The surface we are looking at is mostly helix, where small alanines lie among tyrosines and glutamates, next to a loop carrying a proline and an aspartate. It belongs to a bacterial DUF433 domain-containing protein, and the binder covering it is an antibody Fv.

Here is the target: MELERYFDFLSPDDIRIKGTRVGIETVLDDYLDGSSPEEIAARDRSLSLEQVYATLLYYFHNRAQMDAYLEAWRAYTEAAWQEQERNPSPAVRRLRELKAHSASGVGIPAL

And here is the starting design: VH: QVQLVQSGAEVKKPGASVKVSCKASGYTFPRDYFHWVRQAPGQGLEWMGRIIYGNGSTKYAPRLQDRVTMTRDTSTSTVYMELSSLRSEDTAVYYCARGELFLGMDYWGQGTTVTVSS VL: DVVMTQSPLSLPVTLGQPASISCKSSQSLRLLYPLTGLHWFQQRPGQSPRRLIYKASDRDSGVPDRFSGSGSGTDFTLKISRVEAEDVGVYYCMQEKDLPLTFGQGTRLEIK

This is the structural model for those sequences.
């Protein structure tokens, strides 16, 4: 159980790096998107390089289950993304309004 | 409380396709897994595949992957399983079942009997 | 594929007596800590399957405490401390370690 000491296993779909609020999926998604362990640790001061490497070791040691864990997380985030597209935040709505006015030639009111 | 209500019994000829629906009443979450499991008469349970509700991601049993398609419609809280190129060996009761990752299937539909005969 | 082997396949039991069903897997069912990918289902005659035990030992809601699950790794057991008439049916173990998900052959429990 030595590697598991780096994590808090809150539920089957919620594993966090011990001593932080960072879910392992955050580190793993960054890594799989091409970030180095050093870049990941540099971007988040709550993480040590040791914690990042422990997360990567845990991933590779448990590859099939971790791929399933990440797939479930992606299903959640994709659904949240689709909801944001249907009901955008006030800031996103204002940006879309600005782009629509520029495309029609209507000037944007000064604030 | 979730209930899964499946479409009615089907009688098909070999070579046809069947599409079975499974409507979830109550709540569904993006991380809910919907599985399809079939049971031939007097036989055990065979897992066919599953779909993740939130993004429609699917995985199929290798034995069936070239004949099975699973989809979902979030506007109606309904998942579907379609099996093509039916054979007599596909005669079974088809169950939908819901679960969370790593926890198995906590809710099961009533089953849909599909009979394939010439 | 992970092969699930149940024994016995037929289990006649006298009312009020204990019953024990074995389930063995062809590989370890250890998942991410602390999870075990072994689940038990009951199918009463003419009914859909029902989850009894999940994660090897956790009893589902509404399942009587006379049902218990135990085991780890590759060897698992479902026990019924005192069999009742309503317990008649087929019991299946299922693994969730690897795709495709696979069931044991089933154990038919009958009152003799």
């Amino acid at each position: 159980m030595e590697l598991e000491r780096y994590f808090d296993f809150l539920s089957p779909d919620d594993i966090r790096i011990k001593g932080t609020r960072v879910g392992i999926e955050t580190v793993l998604d960054d890594y799989l998107d091409g970030s180095s362990p050093e870049e990941i640790a540099a971007r988040d001061r709550s993480l040590s390089l040791e914690q990042v490497y422990a997360t990567l070791l845990y991933y590779f040691h448990n590859r099939a289950q971790m791929d399933a864990y990440l797939e479930a997380w992606r299903a959640y985030t994709e659904a949240a993304w689709q909801e944001q597209e249907r009901n955008p935040s006030p800031a996103v709505r204002r940006l879309r309004e600005l782009k629509a006015h520029s495309a029609s030639g209507v000037g944007i009111p000064a604030l | 409380q979730v209930q899964l209500v499946q479409s009615g019994a089907e009688v098909k000829k070999p070579g046809a396709s069947v599409k079975v629906s499974c409507k979830a009443s109550g709540y569904t979450f993006p991380r809910d897994y919907f599985h399809w499991v079939r049971q031939a008469p007097g036989q055990g349970l065979e897992w066919m595949g599953r779909i993740i509700y939130g993004n429609g991601s699917t995985k199929y049993a290798p034995r069936l992957q070239d004949r099975v398609t699973m989809t979902r419609d979030t506007s109606t809280s309904t998942v579907y399983m379609e099996l093509s190129s039916l054979r007599s060996e596909d005669t079974a009761v088809y169950y939908c079942a819901r679960g969370e990752l790593f926890l198995g299937m906590d809710y099961w539909g009533q089953g849909t009997t599909v009979t394939v005969s010439s | 594929d992970v092969v699930m082997t149940q024994s016995p396949l037929s289990l006649p039991v006298t009312l009020g007596q204990p019953a024990s069903i074995s389930c063995k897997s062809s590989q370890s069912l250890r998942l991410l800590y602390p999870l075990t990918g072994l689940h038990w289902f009951q199918q009463r005659p003419g009914q859909s399957p029902r989850r009894l035990i999940y994660k090897a030992s956790d009893r589902d809601s509404g399942v009587p405490d006379r049902f218990s699950g135990s085991g780890s790794g590759t060897d698992f057991t479902l026990k019924i401390s005192r069999v009742e008439a309503e317990d008649v049916g087929v019991y299946y173990c299922m693994q969730e370690k690897d795709l495709p998900l696979t069931f044991g052959q089933g154990t038919r429990l009958e009152i003799k």

Every structure and every judgment of binding here comes from computation, not experiment. Residues are numbered sequentially along each chain, rather than by an antibody scheme. Each trial is made from, and compared with, the best design so far, which we call the template.

## Trial 1

We begin with heavy-chain proline 30 to methionine and light-chain leucine 31 to aspartate. The proline rests on the target's Tyr76 and Ala79, the leucine on its Gln65. Looking at this pair, the predicted binding verdict is strongly unfavorable. No reliable pose emerges, so we cannot tell whether losing proline's rigidity or charging a packing position is responsible.

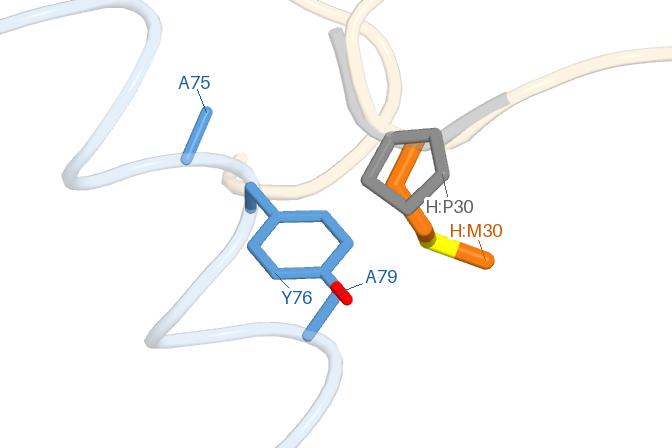
Heavy-chain proline 30 (gray) to methionine (orange), overlaid on the template's pose, with target Ala75, Tyr76 and Ala79 (blue). Here and below, any dashes link polar atoms that lie close in one sampled model; the text follows the consensus of the predictions, so the two can differ.

## Trial 2

Next come heavy-chain tyrosine 33 to glycine and light-chain leucine 35 to valine. The old residues touch target Ala72 and Pro12, respectively. Following these mutations, predicted binding is sharply reduced, and the antibody cannot be placed with confidence. Both side chains shrink, so lost packing is a plausible cause.

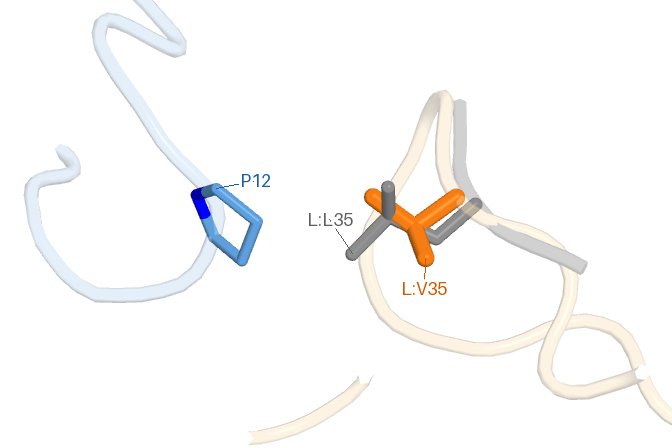
Light-chain leucine 35 to valine, beside target Pro12.

## Trial 3

Now take heavy-chain arginine 50 to glutamine and heavy-chain leucine 101 to tyrosine. The arginine forms a salt bridge with target Glu71, and the leucine lies against target Ala68. Computed affinity turns out far lower, with no dependable pose. Glutamine cannot supply the positive charge, and tyrosine may be too bulky, but the effects are not separated.

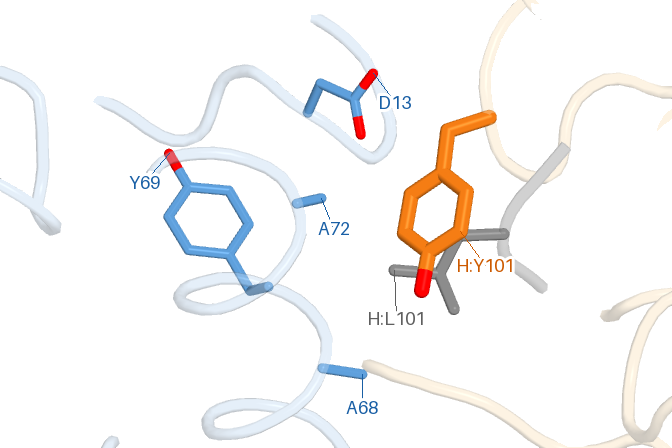
Heavy-chain leucine 101 to tyrosine, among target Asp13, Ala68, Tyr69 and Ala72.

## Trial 4

Here we have heavy-chain isoleucine 52 to leucine and light-chain tyrosine 33 to phenylalanine. The isoleucine meets target Glu71 and Ala75. The tyrosine meets target Glu4 and Phe9, and its backbone hydrogen-bonds to target Tyr58. The modelled verdict on binding is unfavorable.

Both replacements keep those contacts, and light-chain Pro34 picks up target Phe9. However, heavy-chain Arg50 loses its salt bridge, and heavy-chain Asn55 stops packing against target Glu78. Perhaps leucine's different branching disturbs its neighbors.

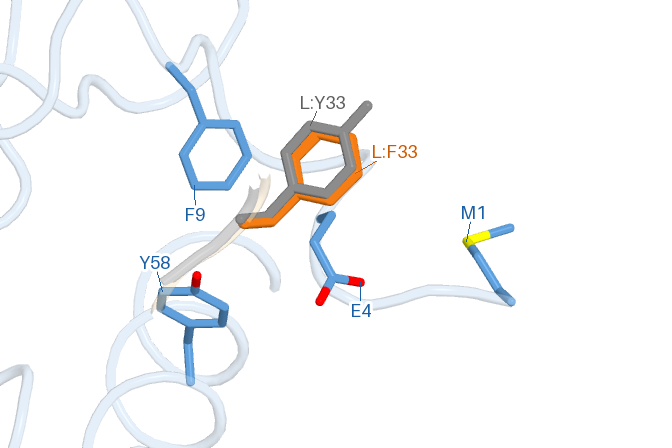
Light-chain tyrosine 33 to phenylalanine, near target Glu4, Phe9 and Tyr58.

## Trial 5

Consider heavy-chain serine 57 to isoleucine with light-chain leucine 32 to threonine. The serine hydrogen-bonds to target Glu71, while the leucine nestles among target Tyr58, Asn62, Gln65, Met66 and Tyr69. Following the pair, binding is predicted to fall steeply. We have no trustworthy pose, but isoleucine lacks the bonding hydroxyl, and threonine may be too short to fill its site.

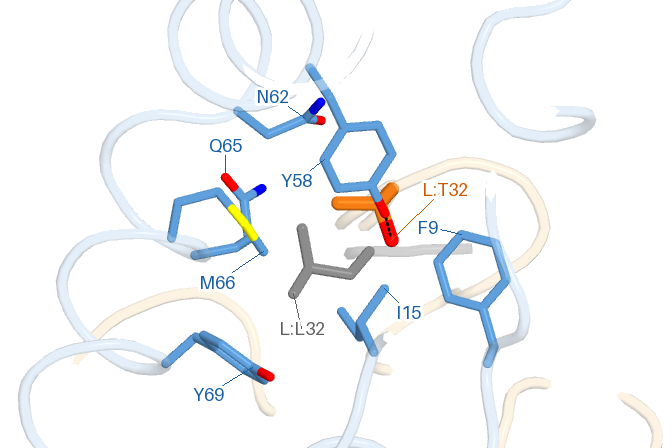
Light-chain leucine 32 to threonine, with target Tyr58, Asn62, Gln65, Met66 and Tyr69.

## Trial 6

This trial combines heavy-chain arginine 31 to lysine with light-chain leucine 32 to histidine. The arginine forms a salt bridge with target Asp13 and leans on target Ala72 and Tyr76; the leucine fills the site we just saw. Predicted affinity turns out higher, and both mutations enter the template.

Lysine keeps the arginine's contacts and adds a hydrogen bond to the backbone of target Asp13. Histidine keeps the leucine's partners except target Tyr69, and light-chain Pro34 gains target Phe9. The new hydrogen bond may help, or histidine may suit this partly polar site; we cannot divide the credit.

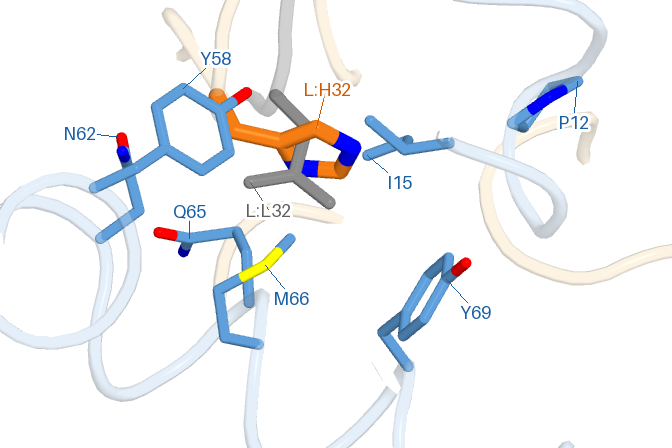
Light-chain leucine 32 to histidine, with target Tyr58, Asn62, Gln65, Met66 and Tyr69.

## Trial 7

The mutation here is heavy-chain leucine 101 to valine, at the contact with target Ala68. Looking at this change, the computed binding verdict is strongly unfavorable.

Valine only grazes target Pro12, Asp13, Ala68 and Ala72. Although heavy-chain Phe102 gains target Ala68 and Tyr69, heavy-chain Lys31 loses its hydrogen bond to the target backbone, and heavy-chain Tyr33 leaves target Ala72. Leucine's reach appears to support the surrounding interface.

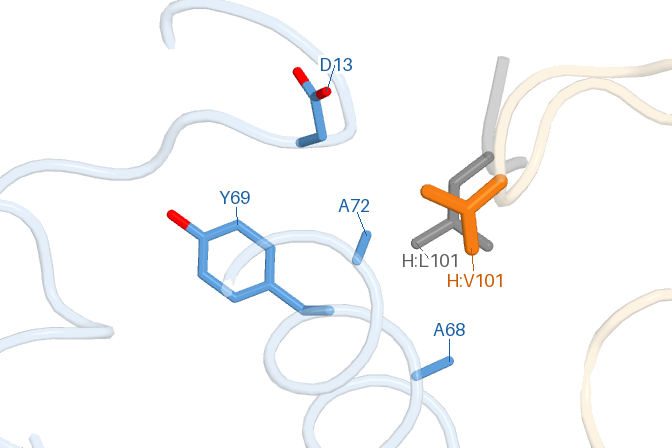
Heavy-chain leucine 101 to valine, among target Asp13, Ala68, Tyr69 and Ala72.

## Trial 8

We move to heavy-chain glycine 54 to tryptophan. The glycine just brushes target Ala75, Ala79 and Gln82. Following this mutation, expected binding is greatly reduced, and no convincing pose is found. There may be no room for the rings, or the loop may need glycine's backbone freedom.

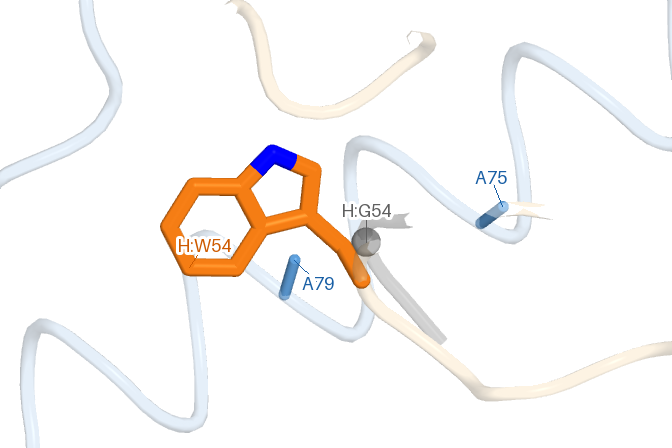
Heavy-chain glycine 54 to tryptophan, beside target Ala75 and Ala79.

## Trial 9

In the same heavy-chain loop come isoleucine 52 to arginine and serine 57 to tyrosine. Both old residues contact target Glu71, and the isoleucine also covers target Ala75. Modelled affinity turns out much lower, with the placement uncertain. Arginine could in principle pair with the glutamate, but larger side chains may crowd the helix.

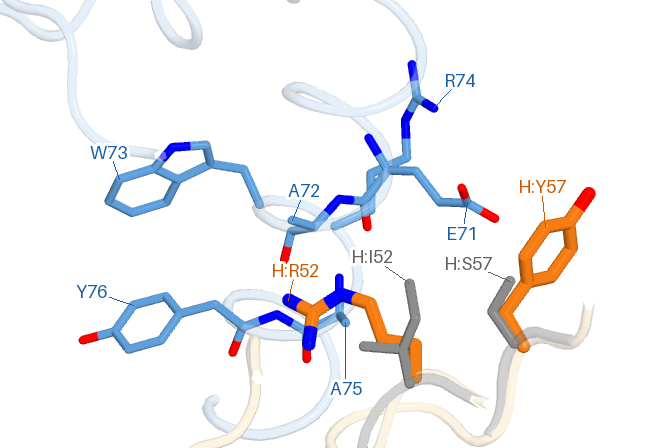
Heavy-chain isoleucine 52 to arginine and serine 57 to tyrosine, overlaid on the template's pose along target Glu71 through Tyr76.

## Trial 10

On the light chain, we have proline 34 to glutamate and aspartate 98 to glutamine. The proline touches target Phe9; the aspartate has no lasting target contact. For this pair, the predicted binding verdict is favorable, and both join the template.

Neither new residue steadily touches the target. The hydrogen bond to target Tyr58 now comes from light-chain His32 instead of the backbone of light-chain Tyr33. Removing proline may let the loop resettle, though the contacts do not clearly explain the gain.

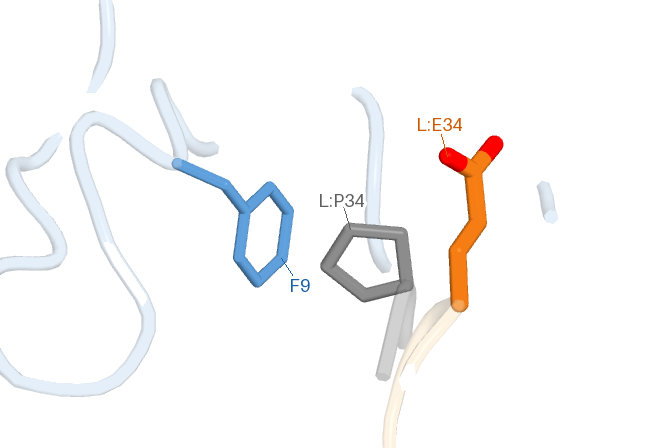
Light-chain proline 34 to glutamate, with target Phe9.

## Trial 11

Next are heavy-chain lysine 59 to tyrosine and light-chain tyrosine 33 to leucine. The lysine scarcely reaches target Glu71, while the light-chain tyrosine rests on target Glu4 and Phe9. Following these mutations, computed binding is much weaker. Without a credible pose, lost aromatic packing and lost positive charge near the glutamate both remain possible explanations.

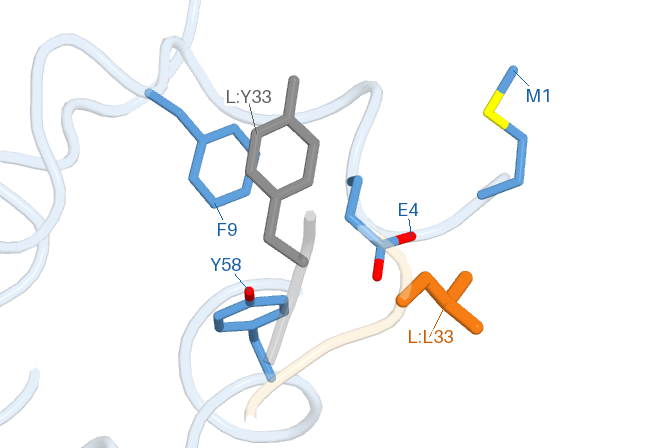
Light-chain tyrosine 33 to leucine, overlaid on the template's pose near target Glu4, Phe9 and Tyr58.

## Trial 12

Now consider heavy-chain leucine 101 to aspartate and light-chain leucine 31 to threonine. These leucines contact target Ala68 and Gln65, respectively. Predicted affinity turns out far lower, and the complex has no reliable arrangement. Burying a carboxylate near target Asp13 would probably be costly, though the threonine may contribute too.

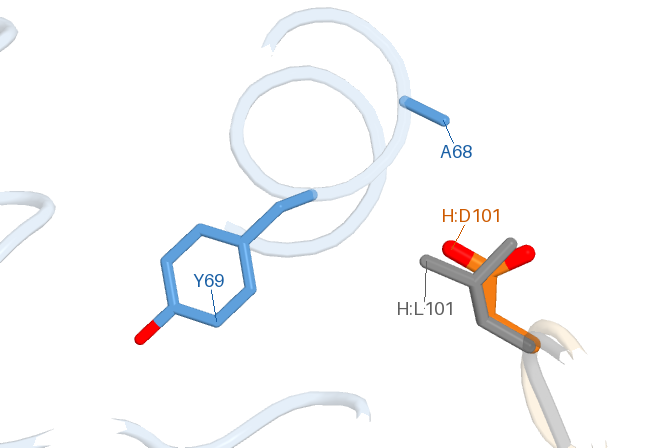
Heavy-chain leucine 101 to aspartate, overlaid on the template's pose beside target Ala68 and Tyr69.

## Trial 13

This trial pairs light-chain histidine 32 to leucine with light-chain tyrosine 33 to glycine. The histidine hydrogen-bonds to target Tyr58 within its packing site, and the tyrosine covers target Glu4 and Phe9. Looking at both, the expected binding verdict is unfavorable.

Leucine gains a backbone hydrogen bond with target Gln65, but loses the bond to target Tyr58 and the contact with target Met66. Glycine hardly touches target Phe9 and Tyr58. Losses at either position could account for the decline.

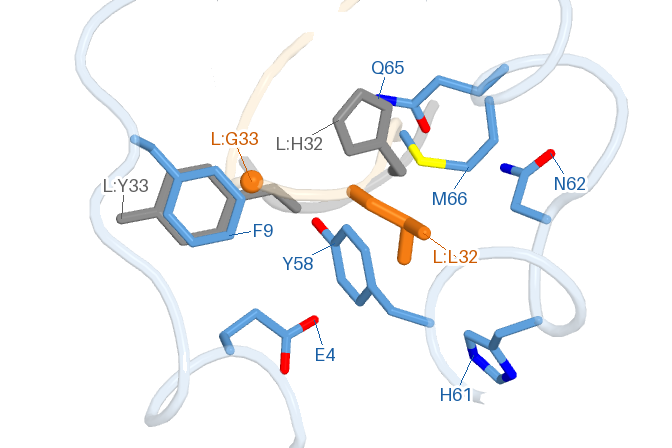
Light-chain histidine 32 to leucine and tyrosine 33 to glycine, with target Glu4, Phe9, Tyr58, Gln65 and Met66.

## Trial 14

Take heavy-chain glutamate 100 to arginine. The glutamate makes no consistent contact with the target. Following this mutation, predicted binding is enhanced, and the arginine stays in the template.

It forms a salt bridge with target Asp13, while heavy-chain Leu101 gains target Tyr69. The charge reversal probably turns repulsion from the aspartate into attraction.

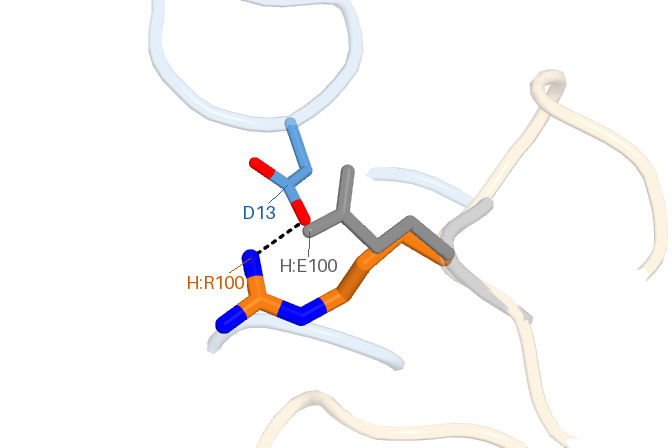
Heavy-chain glutamate 100 to arginine, with target Asp13.

## Trial 15

We turn to heavy-chain phenylalanine 102 to leucine and light-chain lysine 97 to serine. The phenylalanine spans target Pro12 and Gln65, and the lysine skims that same glutamine. Computed affinity turns out lower.

The new leucine holds only target Pro12, and serine makes no steady contact. Heavy-chain Leu101 trades target Tyr69 for Asp13. The aromatic ring may be needed to bridge loop and helix, although its effect is not isolated.

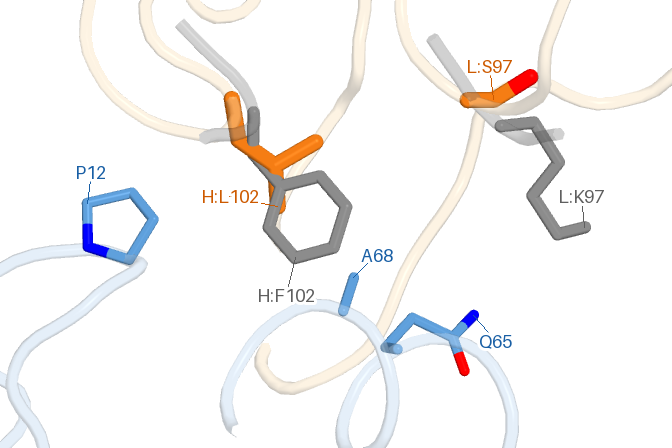
Heavy-chain phenylalanine 102 to leucine and light-chain lysine 97 to serine, with target Pro12, Gln65 and Ala68.

## What the predictions favor

The best design is the template from trial 14, predicted to bind far better than the start and modelled with a confident interface. It carries heavy-chain Lys31 and Arg100 with light-chain His32, Glu34 and Gln98.

Here is its sequence: VH: QVQLVQSGAEVKKPGASVKVSCKASGYTFPKDYFHWVRQAPGQGLEWMGRIIYGNGSTKYAPRLQDRVTMTRDTSTSTVYMELSSLRSEDTAVYYCARGRLFLGMDYWGQGTTVTVSS VL: DVVMTQSPLSLPVTLGQPASISCKSSQSLRLHYELTGLHWFQQRPGQSPRRLIYKASDRDSGVPDRFSGSGSGTDFTLKISRVEAEDVGVYYCMQEKQLPLTFGQGTRLEIK

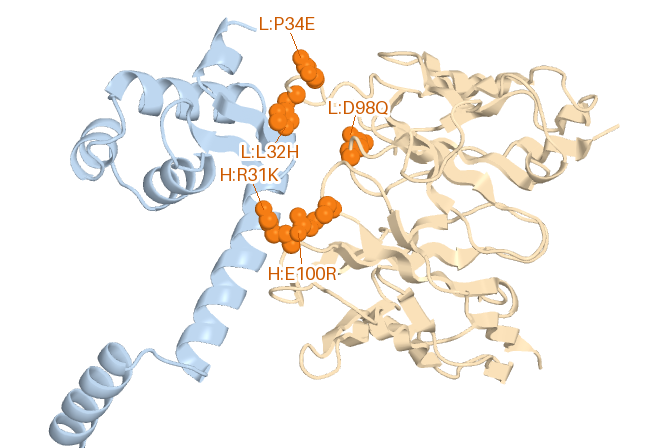
The whole final complex, with the target pale blue, the binder pale orange and side chains that differ from the start as orange spheres.

So what does this target want? The predictions favor positive charges and hydrogen-bond donors facing its acids. On the heavy chain, Lys31 and Arg100 meet target Asp13, Arg50 and Ser57 meet target Glu71, and Asn55 meets target Glu78.

They also favor closely fitted packing: heavy-chain Leu101 on target Ala68 and Tyr69, heavy-chain Pro30, Tyr33 and Ile52 along the helix, and heavy-chain Phe102 and Leu103 with light-chain Leu35 around target Pro12. The light chain adds Leu31 against target Gln65, a hydrogen-bonding His32 at target Tyr58, and an aromatic Tyr33 over target Phe9.

The clearest things to avoid are shortening heavy-chain Leu101 and putting great bulk at heavy-chain Gly54. With less certainty, because the mutations come in pairs, the predictions also argue against trimming the contacting aromatics or replacing the partners of target Glu71.